Antibody Fv design against a bacterial carrier domain-containing protein

The target was a bacterial carrier domain-containing protein, possibly a single domain of it. The binder was an antibody Fv addressing a site made of helices and their connecting loops. All structures and binding effects here were model predictions, and experiments might show something different.

Target sequence: MIRRFVESHMVALEDHPGLGDQDNFFERGFVDSLFATQLIAFLESRLGIVVTDEDLDVANFCSIARVAEFVGRKKSV

Starting Fv: VH: QVQLKESGPGLVAPSQSLSITCTVSGLKLKNAIFNWVRQPPGKGLEWLGMIDFYGNKYYNSTLKSRLSISKDNSKSQIFLKMNSLQTIDDARYYCVRAHLASFNFDYWGQGTLVTVSA VL: QAVVTQESALTTSPGETVTLTCRSSTGVINPDNGPNWVQEKPDHLFTGLIGARGKKNPGVPARFSGSLIGDKAALTITGAQTEDEAIYFCALLYNNVWVFGGGTKLTVL

This is the structural model for those sequences.
Amino acid sequence: MIRRFVESHMVALEDHPGLGDQDNFFERGFVDSLFATQLIAFLESRLGIVVTDEDLDVANFCSIARVAEFVGRKKSV
Amino acid sequence: QVQLKESGPGLVAPSQSLSITCTVSGLKLKNAIFNWVRQPPGKGLEWLGMIDFYGNKYYNSTLKSRLSISKDNSKSQIFLKMNSLQTIDDARYYCVRAHLASFNFDYWGQGTLVTVSA
Amino acid sequence: QAVVTQESALTTSPGETVTLTCRSSTGVINPDNGPNWVQEKPDHLFTGLIGARGKKNPGVPARFSGSLIGDKAALTITGAQTEDEAIYFCALLYNNVWVFGGGTKLTVL
Repeated sequence: MIRRFVESHMVALEDHPGLGDQDNFFERGFVDSLFATQLIAFLESRLGIVVTDEDLDVANFCSIARVAEFVGRKKSV
Repeated sequence: QVQLKESGPGLVAPSQSLSITCTVSGLKLKNAIFNWVRQPPGKGLEWLGMIDFYGNKYYNSTLKSRLSISKDNSKSQIFLKMNSLQTIDDARYYCVRAHLASFNFDYWGQGTLVTVSA
Repeated sequence: QAVVTQESALTTSPGETVTLTCRSSTGVINPDNGPNWVQEKPDHLFTGLIGARGKKNPGVPARFSGSLIGDKAALTITGAQTEDEAIYFCALLYNNVWVFGGGTKLTVL
């Protein structure tokens, strides 16, 4: 689910370089900074996660692996 | 507590450059988006530009050639430089944080008044 | 070159519901335009009220709500209070550039 959401918001990529789970998609330029708010809205609306001000660290949201770890932490509480 | 404080020159001669520093406390710069906004006396707000959490910069299209935004993460400072000031640039200049989740302009500095006079 | 238009002034009374609007010269406003509402009170006191998708900032009274209505963004104050007398700005995002409206002076009598 997370991978599909990120891939649907990526800028056009020729012959897909492959979005790896550890790729920082902001730093690599795969998405723009608007994507940060779109991703957080997705996590809240589709996954039912409450994102607090303490959670607002770009390190939580910068790769598929980081987002998955964040989701895992929020759902286990 | 997030606090933003602008420090600027107050008075600027025509055709000279403006430099304003925003000092931020209670927040790491690399986790936030910061905006510069101005309000001329008795008028509305004008967005000047922003710098995001990876250092990407975006500018008001009509002012872009005169503006430069930068930051120093280690000093928790955000900088605005504006060249070729004229009296139409008289305003109170604000440093403003955009909320990462909502893009809301949630923290405002007190602003610093800049007057361009001969 | 988006132009964002707001009512210049509105008058309401305590307890009334009032809606401020924000229109774009580009036409339709969608959630990715991040409609933002900012309140200005005397001595340049700015408060962010509502951001994208109607998200309220902490501490913003429940009577404030943000929505999209047709081709406009709307700020609704349900049960206006005298302390709501202020200037309200909307801002819209187009291609990573924010555009502010001219502001609405709300008077509560």

The site combined nonpolar residues such as Phe26, Leu34, Leu56 and Val58 with polar ones such as Ser33, Gln38 and Glu44. Target residues carry no prefix, while H: and L: mark the binder's heavy and light chains, each numbered sequentially. Each variant was built on and compared with the current lead, initially the starting Fv.

Variant 1. H:L100G + L:R53W changed a CDR-H3 leucine resting on Ala36 and Leu56 and a CDR-L2 arginine lying against Ala41. Computed binding went down sharply, and the variant could not be placed reliably on the target. Losing the leucine's nonpolar bulk, introducing a rigid indole, or both may have been responsible.

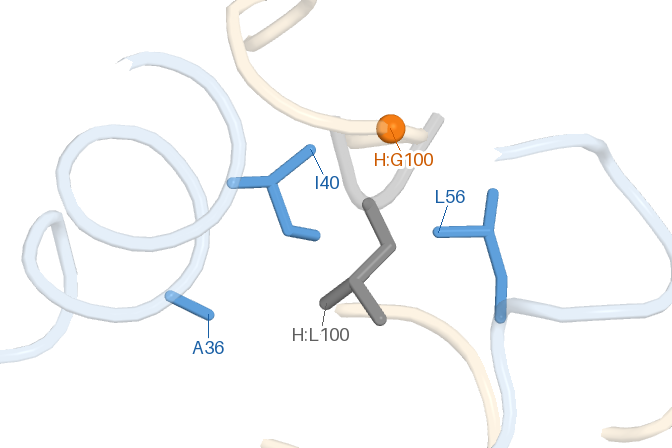
H:L100G near Ala36, Ile40 and Leu56, with the old side chain in gray, the new in orange and target residues in blue. Dashes in these pictures mark polar contacts in a single prediction; the discussion ignores those that don't recur across predictions.

Variant 2. H:S102G + L:K55Q replaced a CDR-H3 serine that grazed Thr37 and a CDR-L2 lysine salt-bridged to Glu44. The ranking was essentially unchanged. The salt bridge disappeared, while L:Asn96 gained hydrogen bonds to Ser33 and the backbone bond to Thr37 passed from H:Ala101 to H:Leu100. The charge pair may have been dispensable, or offset by these gains.

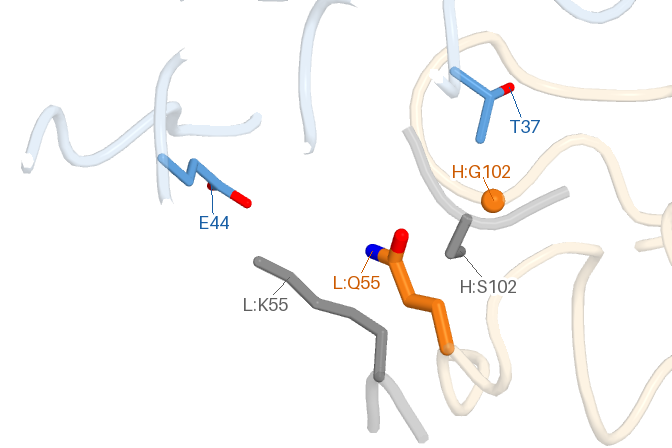
H:S102G + L:K55Q with Thr37 and Glu44.

Variant 3. H:D52Q + H:S102R changed a CDR-H2 aspartate lying against Ser33 and the serine at the edge of Thr37. The modelled interaction got stronger, and this became the current lead. Both new residues kept the old contacts, L:Asn96 gained a hydrogen bond to Ser33, and H:Ala101 lost its bond to Thr37. Making the binder less negative may have suited this acidic target, though neither change was isolated.

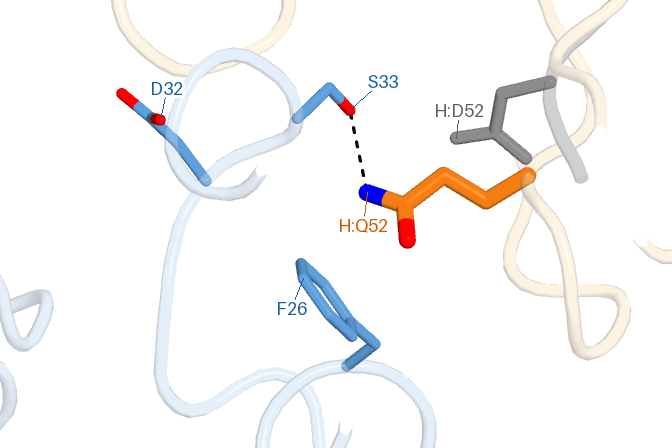
H:D52Q with Phe26, Asp32 and Ser33.

Variant 4. In H:N31R + H:Y54R, the CDR-H1 asparagine had touched Asp57 and hydrogen-bonded to the Val58 backbone, and the CDR-H2 tyrosine had covered Asn24, Phe26, Glu27, Val58 and Cys62. The variant ranked far lower. No dependable binding arrangement emerged. Despite the nearby acids, arginines were probably poor substitutes for a short hydrogen-bonding group and a broad ring.

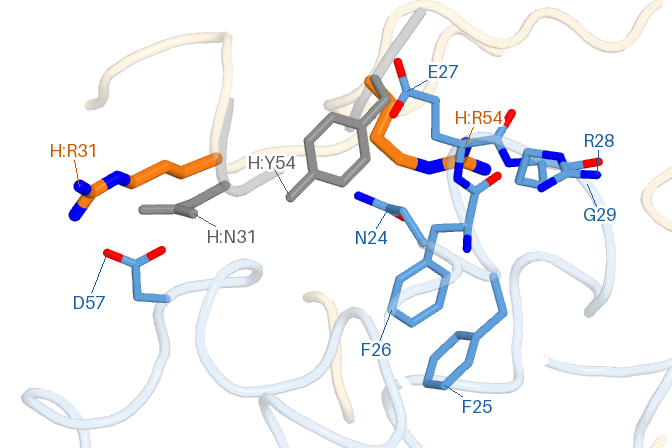
H:N31R + H:Y54R laid onto the earlier design's pose, near Asn24, Phe26, Glu27 and Asp57.

Variant 5. H:L100K + L:G34H altered the leucine on Ala36 and Leu56, along with a CDR-L1 glycine that had no lasting target contact. Computed binding fell steeply, leaving the pose uncertain. Burying a charge on a nonpolar patch was a likely cost, although the histidine may also have crowded its loop.

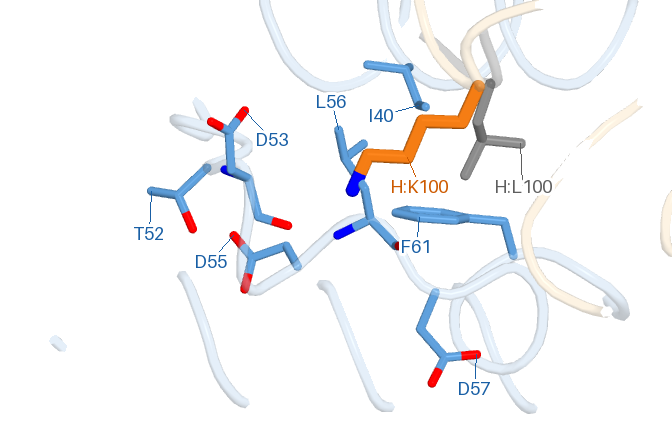
H:L100K laid onto the earlier design's pose, near Ile40, Asp53, Leu56 and Phe61.

Variant 6. H:Y54L + L:G34N exchanged the tyrosine spanning the patch around Phe26 and Val58, plus the same noncontacting glycine. The modelled interaction got weaker. H:Leu54 reached only Phe26, and L:Asn34 found no steady partner. Leucine seemed too small to cover what the ring had.

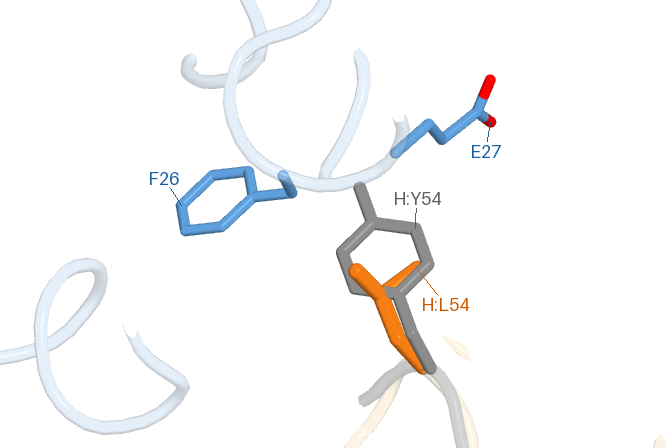
H:Y54L with Phe26 and Glu27, the old binder laid onto the new pose.

Variant 7. H:L100S + L:L93Y replaced the leucine on Ala36 and Leu56 and a CDR-L3 leucine on Leu34. This variant ranked lower. H:Ser100 kept only the backbone hydrogen bond to Thr37. L:Tyr93 stayed on Leu34 and bonded to Asp32 and Ser33, while L:Asn96 lost a bond to Ser33. The new polar contacts apparently could not repay the lost hydrophobic packing.

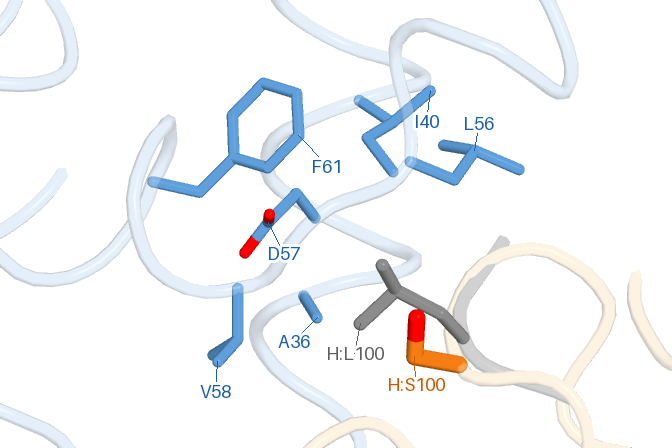
H:L100S with Ala36, Leu56, Val58 and Phe61.

Variant 8. L:D32I + L:N96A removed a CDR-L1 aspartate hydrogen-bonded to Gln38 and a CDR-L3 asparagine bonded to the side chain and backbone of Ser33. Computed binding went down. L:Ile32 lay against Thr37 and Gln38, L:Ala96 only brushed Ser33, and L:Arg53 gained a salt bridge to Glu44. This polar part of the site probably needed hydrogen-bonding partners, which neither new side chain could supply.

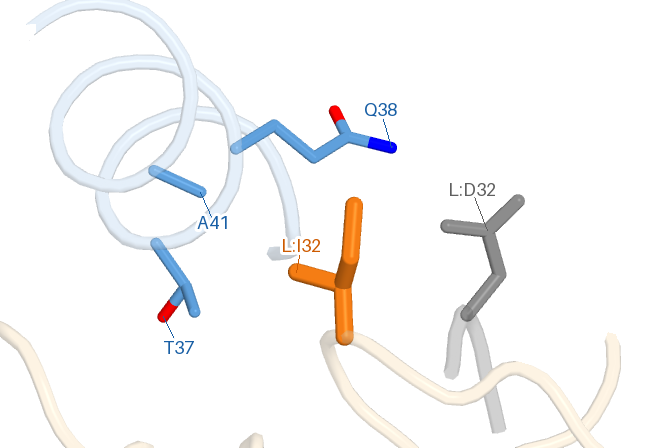
L:D32I with Thr37, Gln38 and Ala41, the old binder laid onto the new pose.

Variant 9. H:F53K + H:Y54W changed neighbouring CDR-H2 rings, both of which contacted Phe26 and Val58. The modelled interaction stayed about as strong, and the current lead was kept. H:Lys53 retained Val58, H:Trp54 covered Phe26, Glu27 and Val58, and H:Leu100 slipped off Leu56. A large ring at H:54 and the lysine's aliphatic stem may have preserved enough packing.

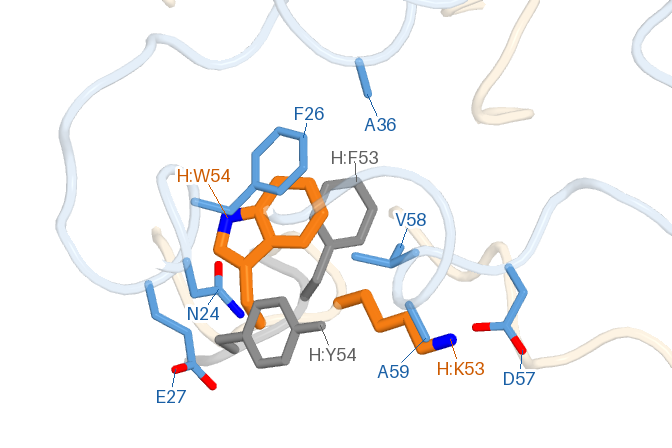
H:F53K + H:Y54W with Asn24, Phe26, Glu27 and Val58.

Variant 10. H:Y54R + H:F103P replaced the tyrosine over Phe26 and Val58 and a CDR-H3 phenylalanine contacting Ser33, Leu34 and Thr37. The modelled interaction got much weaker, with no trustworthy pose. Two aromatic contacts were removed at once, and proline may also have distorted the loop.

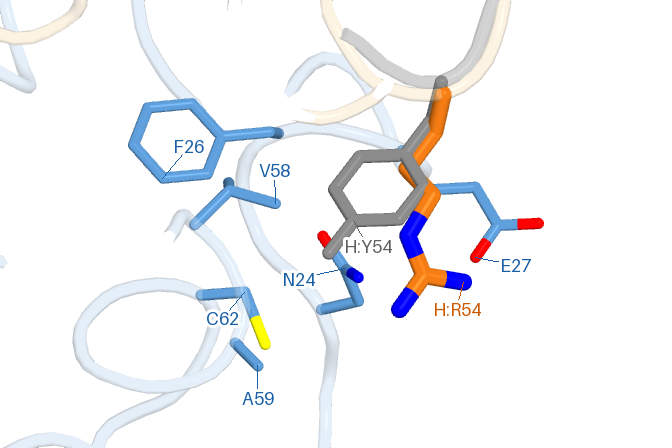
H:Y54R with Phe26, Glu27, Val58 and Cys62.

Variant 11. H:N56K + H:R102S changed a CDR-H2 asparagine at the fringe of Phe26 and Glu27 and restored serine in place of the arginine grazing Thr37. Computed binding hardly moved. H:Lys56 made no steady contact and H:Ser102 remained marginal, while contacts elsewhere were traded. This suggested that the arginine was not essential, although the lysine may have replaced its charge.

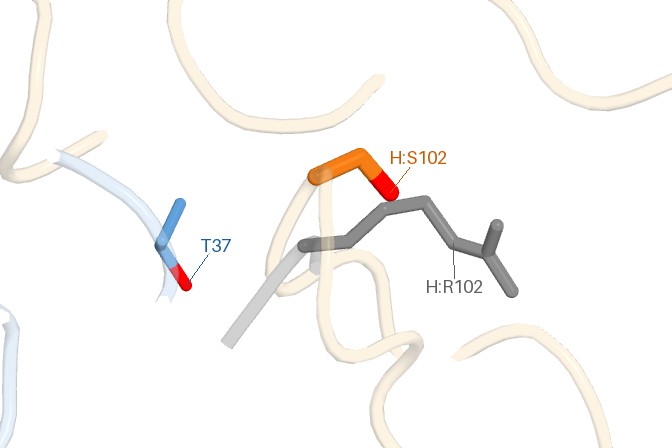
H:R102S beside Thr37.

Variant 12. H:Y54Q + H:N56L swapped both the tyrosine on the Phe26 patch and the asparagine at its fringe. The result ranked lower. Neither new residue held on to the target, and H:Ala101 lost Leu56, although H:His99 gained a hydrogen bond to Asp53. A flexible amide probably could not replace the ring's flat surface.

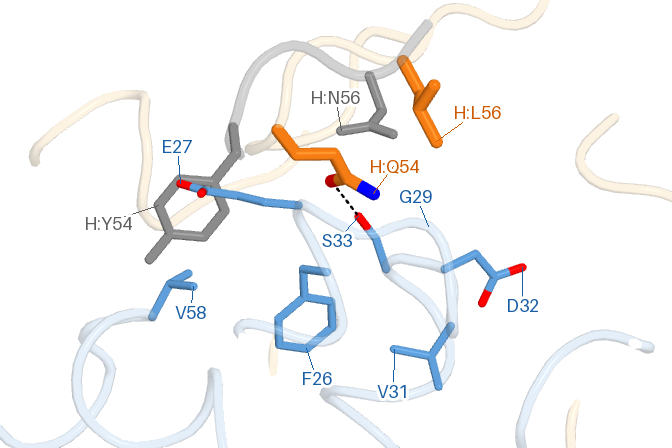
H:Y54Q + H:N56L with Phe26, Glu27, Ser33 and Val58.

Variant 13. H:I33Y + H:Y54L changed a CDR-H1 isoleucine in faint contact with Ser33, together with the tyrosine over Phe26 and Val58. Computed binding dropped. H:Tyr33 bonded to the Ser33 backbone and H:Leu54 reached Phe26, Glu27 and Val58, but H:Leu100 lost Leu56. Since tryptophan had been tolerated with a similar contact pattern, ring size or shape may have mattered.

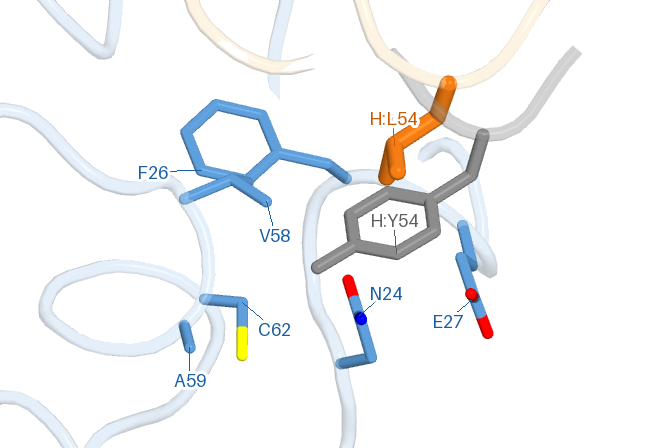
H:Y54L with Asn24, Phe26, Glu27 and Val58.

Variant 14. H:Y58K + L:L93E replaced a CDR-H2 tyrosine that skimmed Ser33 and the leucine resting on Leu34. The modelled interaction weakened. H:Lys58 had no stable partner and L:Glu93 scarcely reached Leu34, though L:Asn96 gained a hydrogen bond to Asp32. A carboxylate was likely a poor match for the greasy Leu34 side chain.

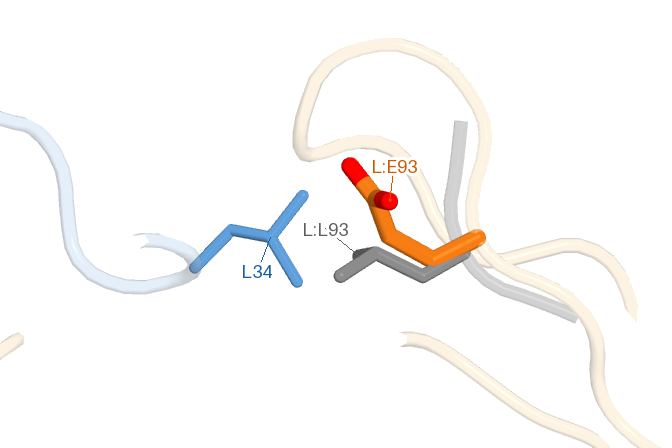
L:L93E beside Leu34, the old binder laid onto the new pose.

Variant 15. H:A32S + H:L100F changed a CDR-H1 alanine without steady target contact and the leucine on Ala36 and Leu56. Computed binding went up, making this the current lead. H:Phe100 kept that packing and extended it to Asp57, Val58 and Phe61, and L:Arg53 gained contact with Thr37. Fuller coverage of the nonpolar patch was a plausible reason, but H:Ser32, still off the target, could have helped indirectly.

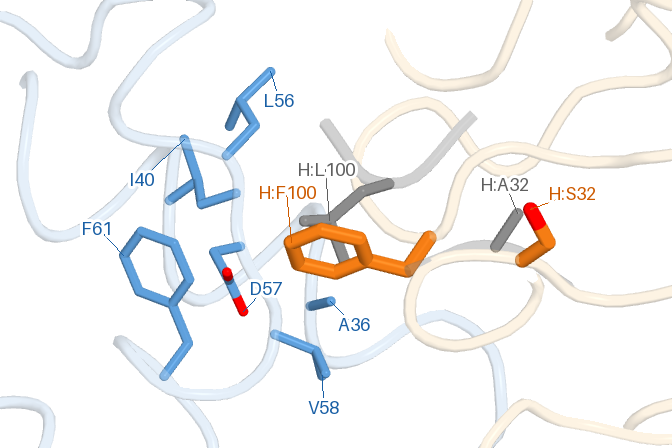
H:A32S + H:L100F with Ala36, Leu56, Val58 and Phe61.

Variant 16. H:F100I + H:A101G altered that phenylalanine and the adjacent alanine, which rested on Leu56. The variant ranked about level with the current lead, which stayed in place. H:Ile100 held Ala36, Leu56 and Val58, while H:Gly101 lightly touched Ala36, Thr37 and Ile40. Hydrophobic bulk at H:100 thus seemed more important than aromaticity, at least beside a glycine.

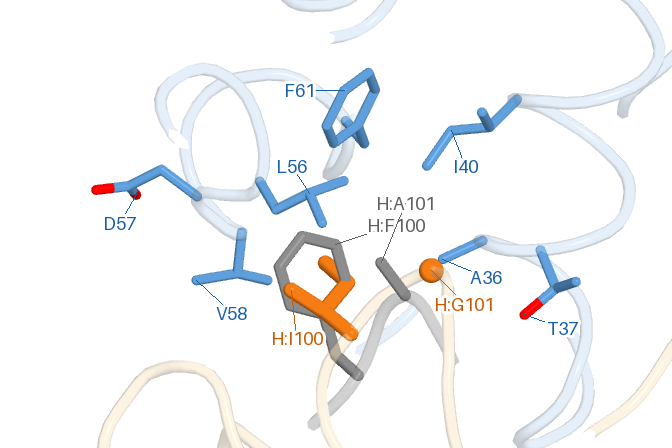
H:F100I + H:A101G with Ala36, Ile40, Leu56, Val58 and Phe61.

Variant 17. L:D32N + L:N96D changed the aspartate bonded to Gln38 and the asparagine bonded to Ser33. It ranked higher and became the current lead. L:Asn32 kept its bond and added contact with Leu34, while L:Asp96 kept its bonds and packed against Ser33. H:Tyr58 also settled on Ser33, whereas H:Gln52 left it, H:Phe100 left Ala36 and H:Tyr54 lost a hydrogen bond to Asn24. Closer packing around Ser33 and Leu34 may have outweighed these losses and the like charges of L:Asp96 and the target's Asp32.

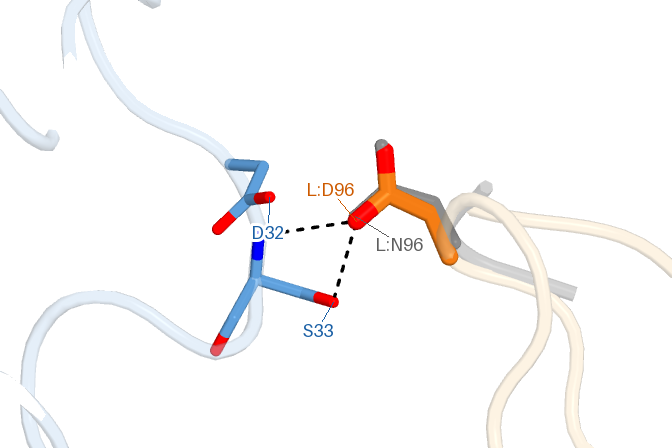
L:N96D with Asp32 and Ser33.

Variant 17 was the best design overall, carrying H:A32S + H:D52Q + H:L100F + H:S102R + L:D32N + L:N96D. Its computed binding was far stronger than that of the starting Fv, and its interface was predicted with confidence.

Final Fv: VH: QVQLKESGPGLVAPSQSLSITCTVSGLKLKNSIFNWVRQPPGKGLEWLGMIQFYGNKYYNSTLKSRLSISKDNSKSQIFLKMNSLQTIDDARYYCVRAHFARFNFDYWGQGTLVTVSA VL: QAVVTQESALTTSPGETVTLTCRSSTGVINPNNGPNWVQEKPDHLFTGLIGARGKKNPGVPARFSGSLIGDKAALTITGAQTEDEAIYFCALLYNDVWVFGGGTKLTVL

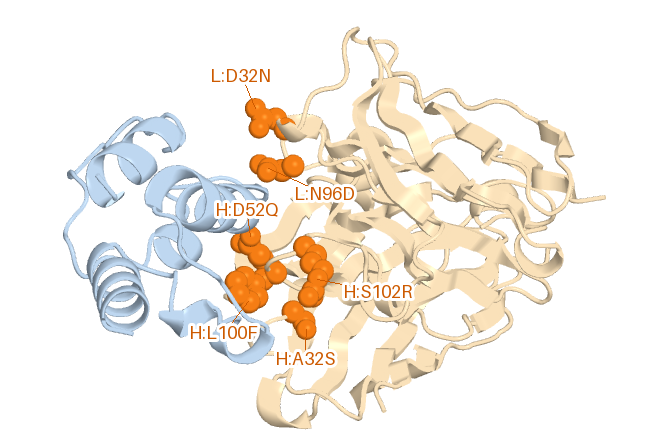
The final complex, with the target pale blue, the binder pale orange and side chains that differ from the start as orange spheres.

Against this target, the predictions favored hydrophobic packing supported by hydrogen bonds, though paired changes left each position's role an inference. They favored a large aromatic at H:54 over Phe26 and Val58, and a bulky nonpolar residue at H:100 against Leu56 and Val58. Around Leu34, the best design kept H:Phe103 and L:Leu93. Short polar side chains suited L:32 opposite Gln38 and L:96 opposite Ser33, and H:Asn31 was retained against the Val58 backbone. H:56, H:102 and the L:55 salt bridge to Glu44 appeared more forgiving. The changes to avoid, by these predictions, were small or charged residues at H:100, nonaromatic residues at H:54, an acid at L:93, proline at H:103, and loss of the light chain's hydrogen bonds to Ser33 and Gln38.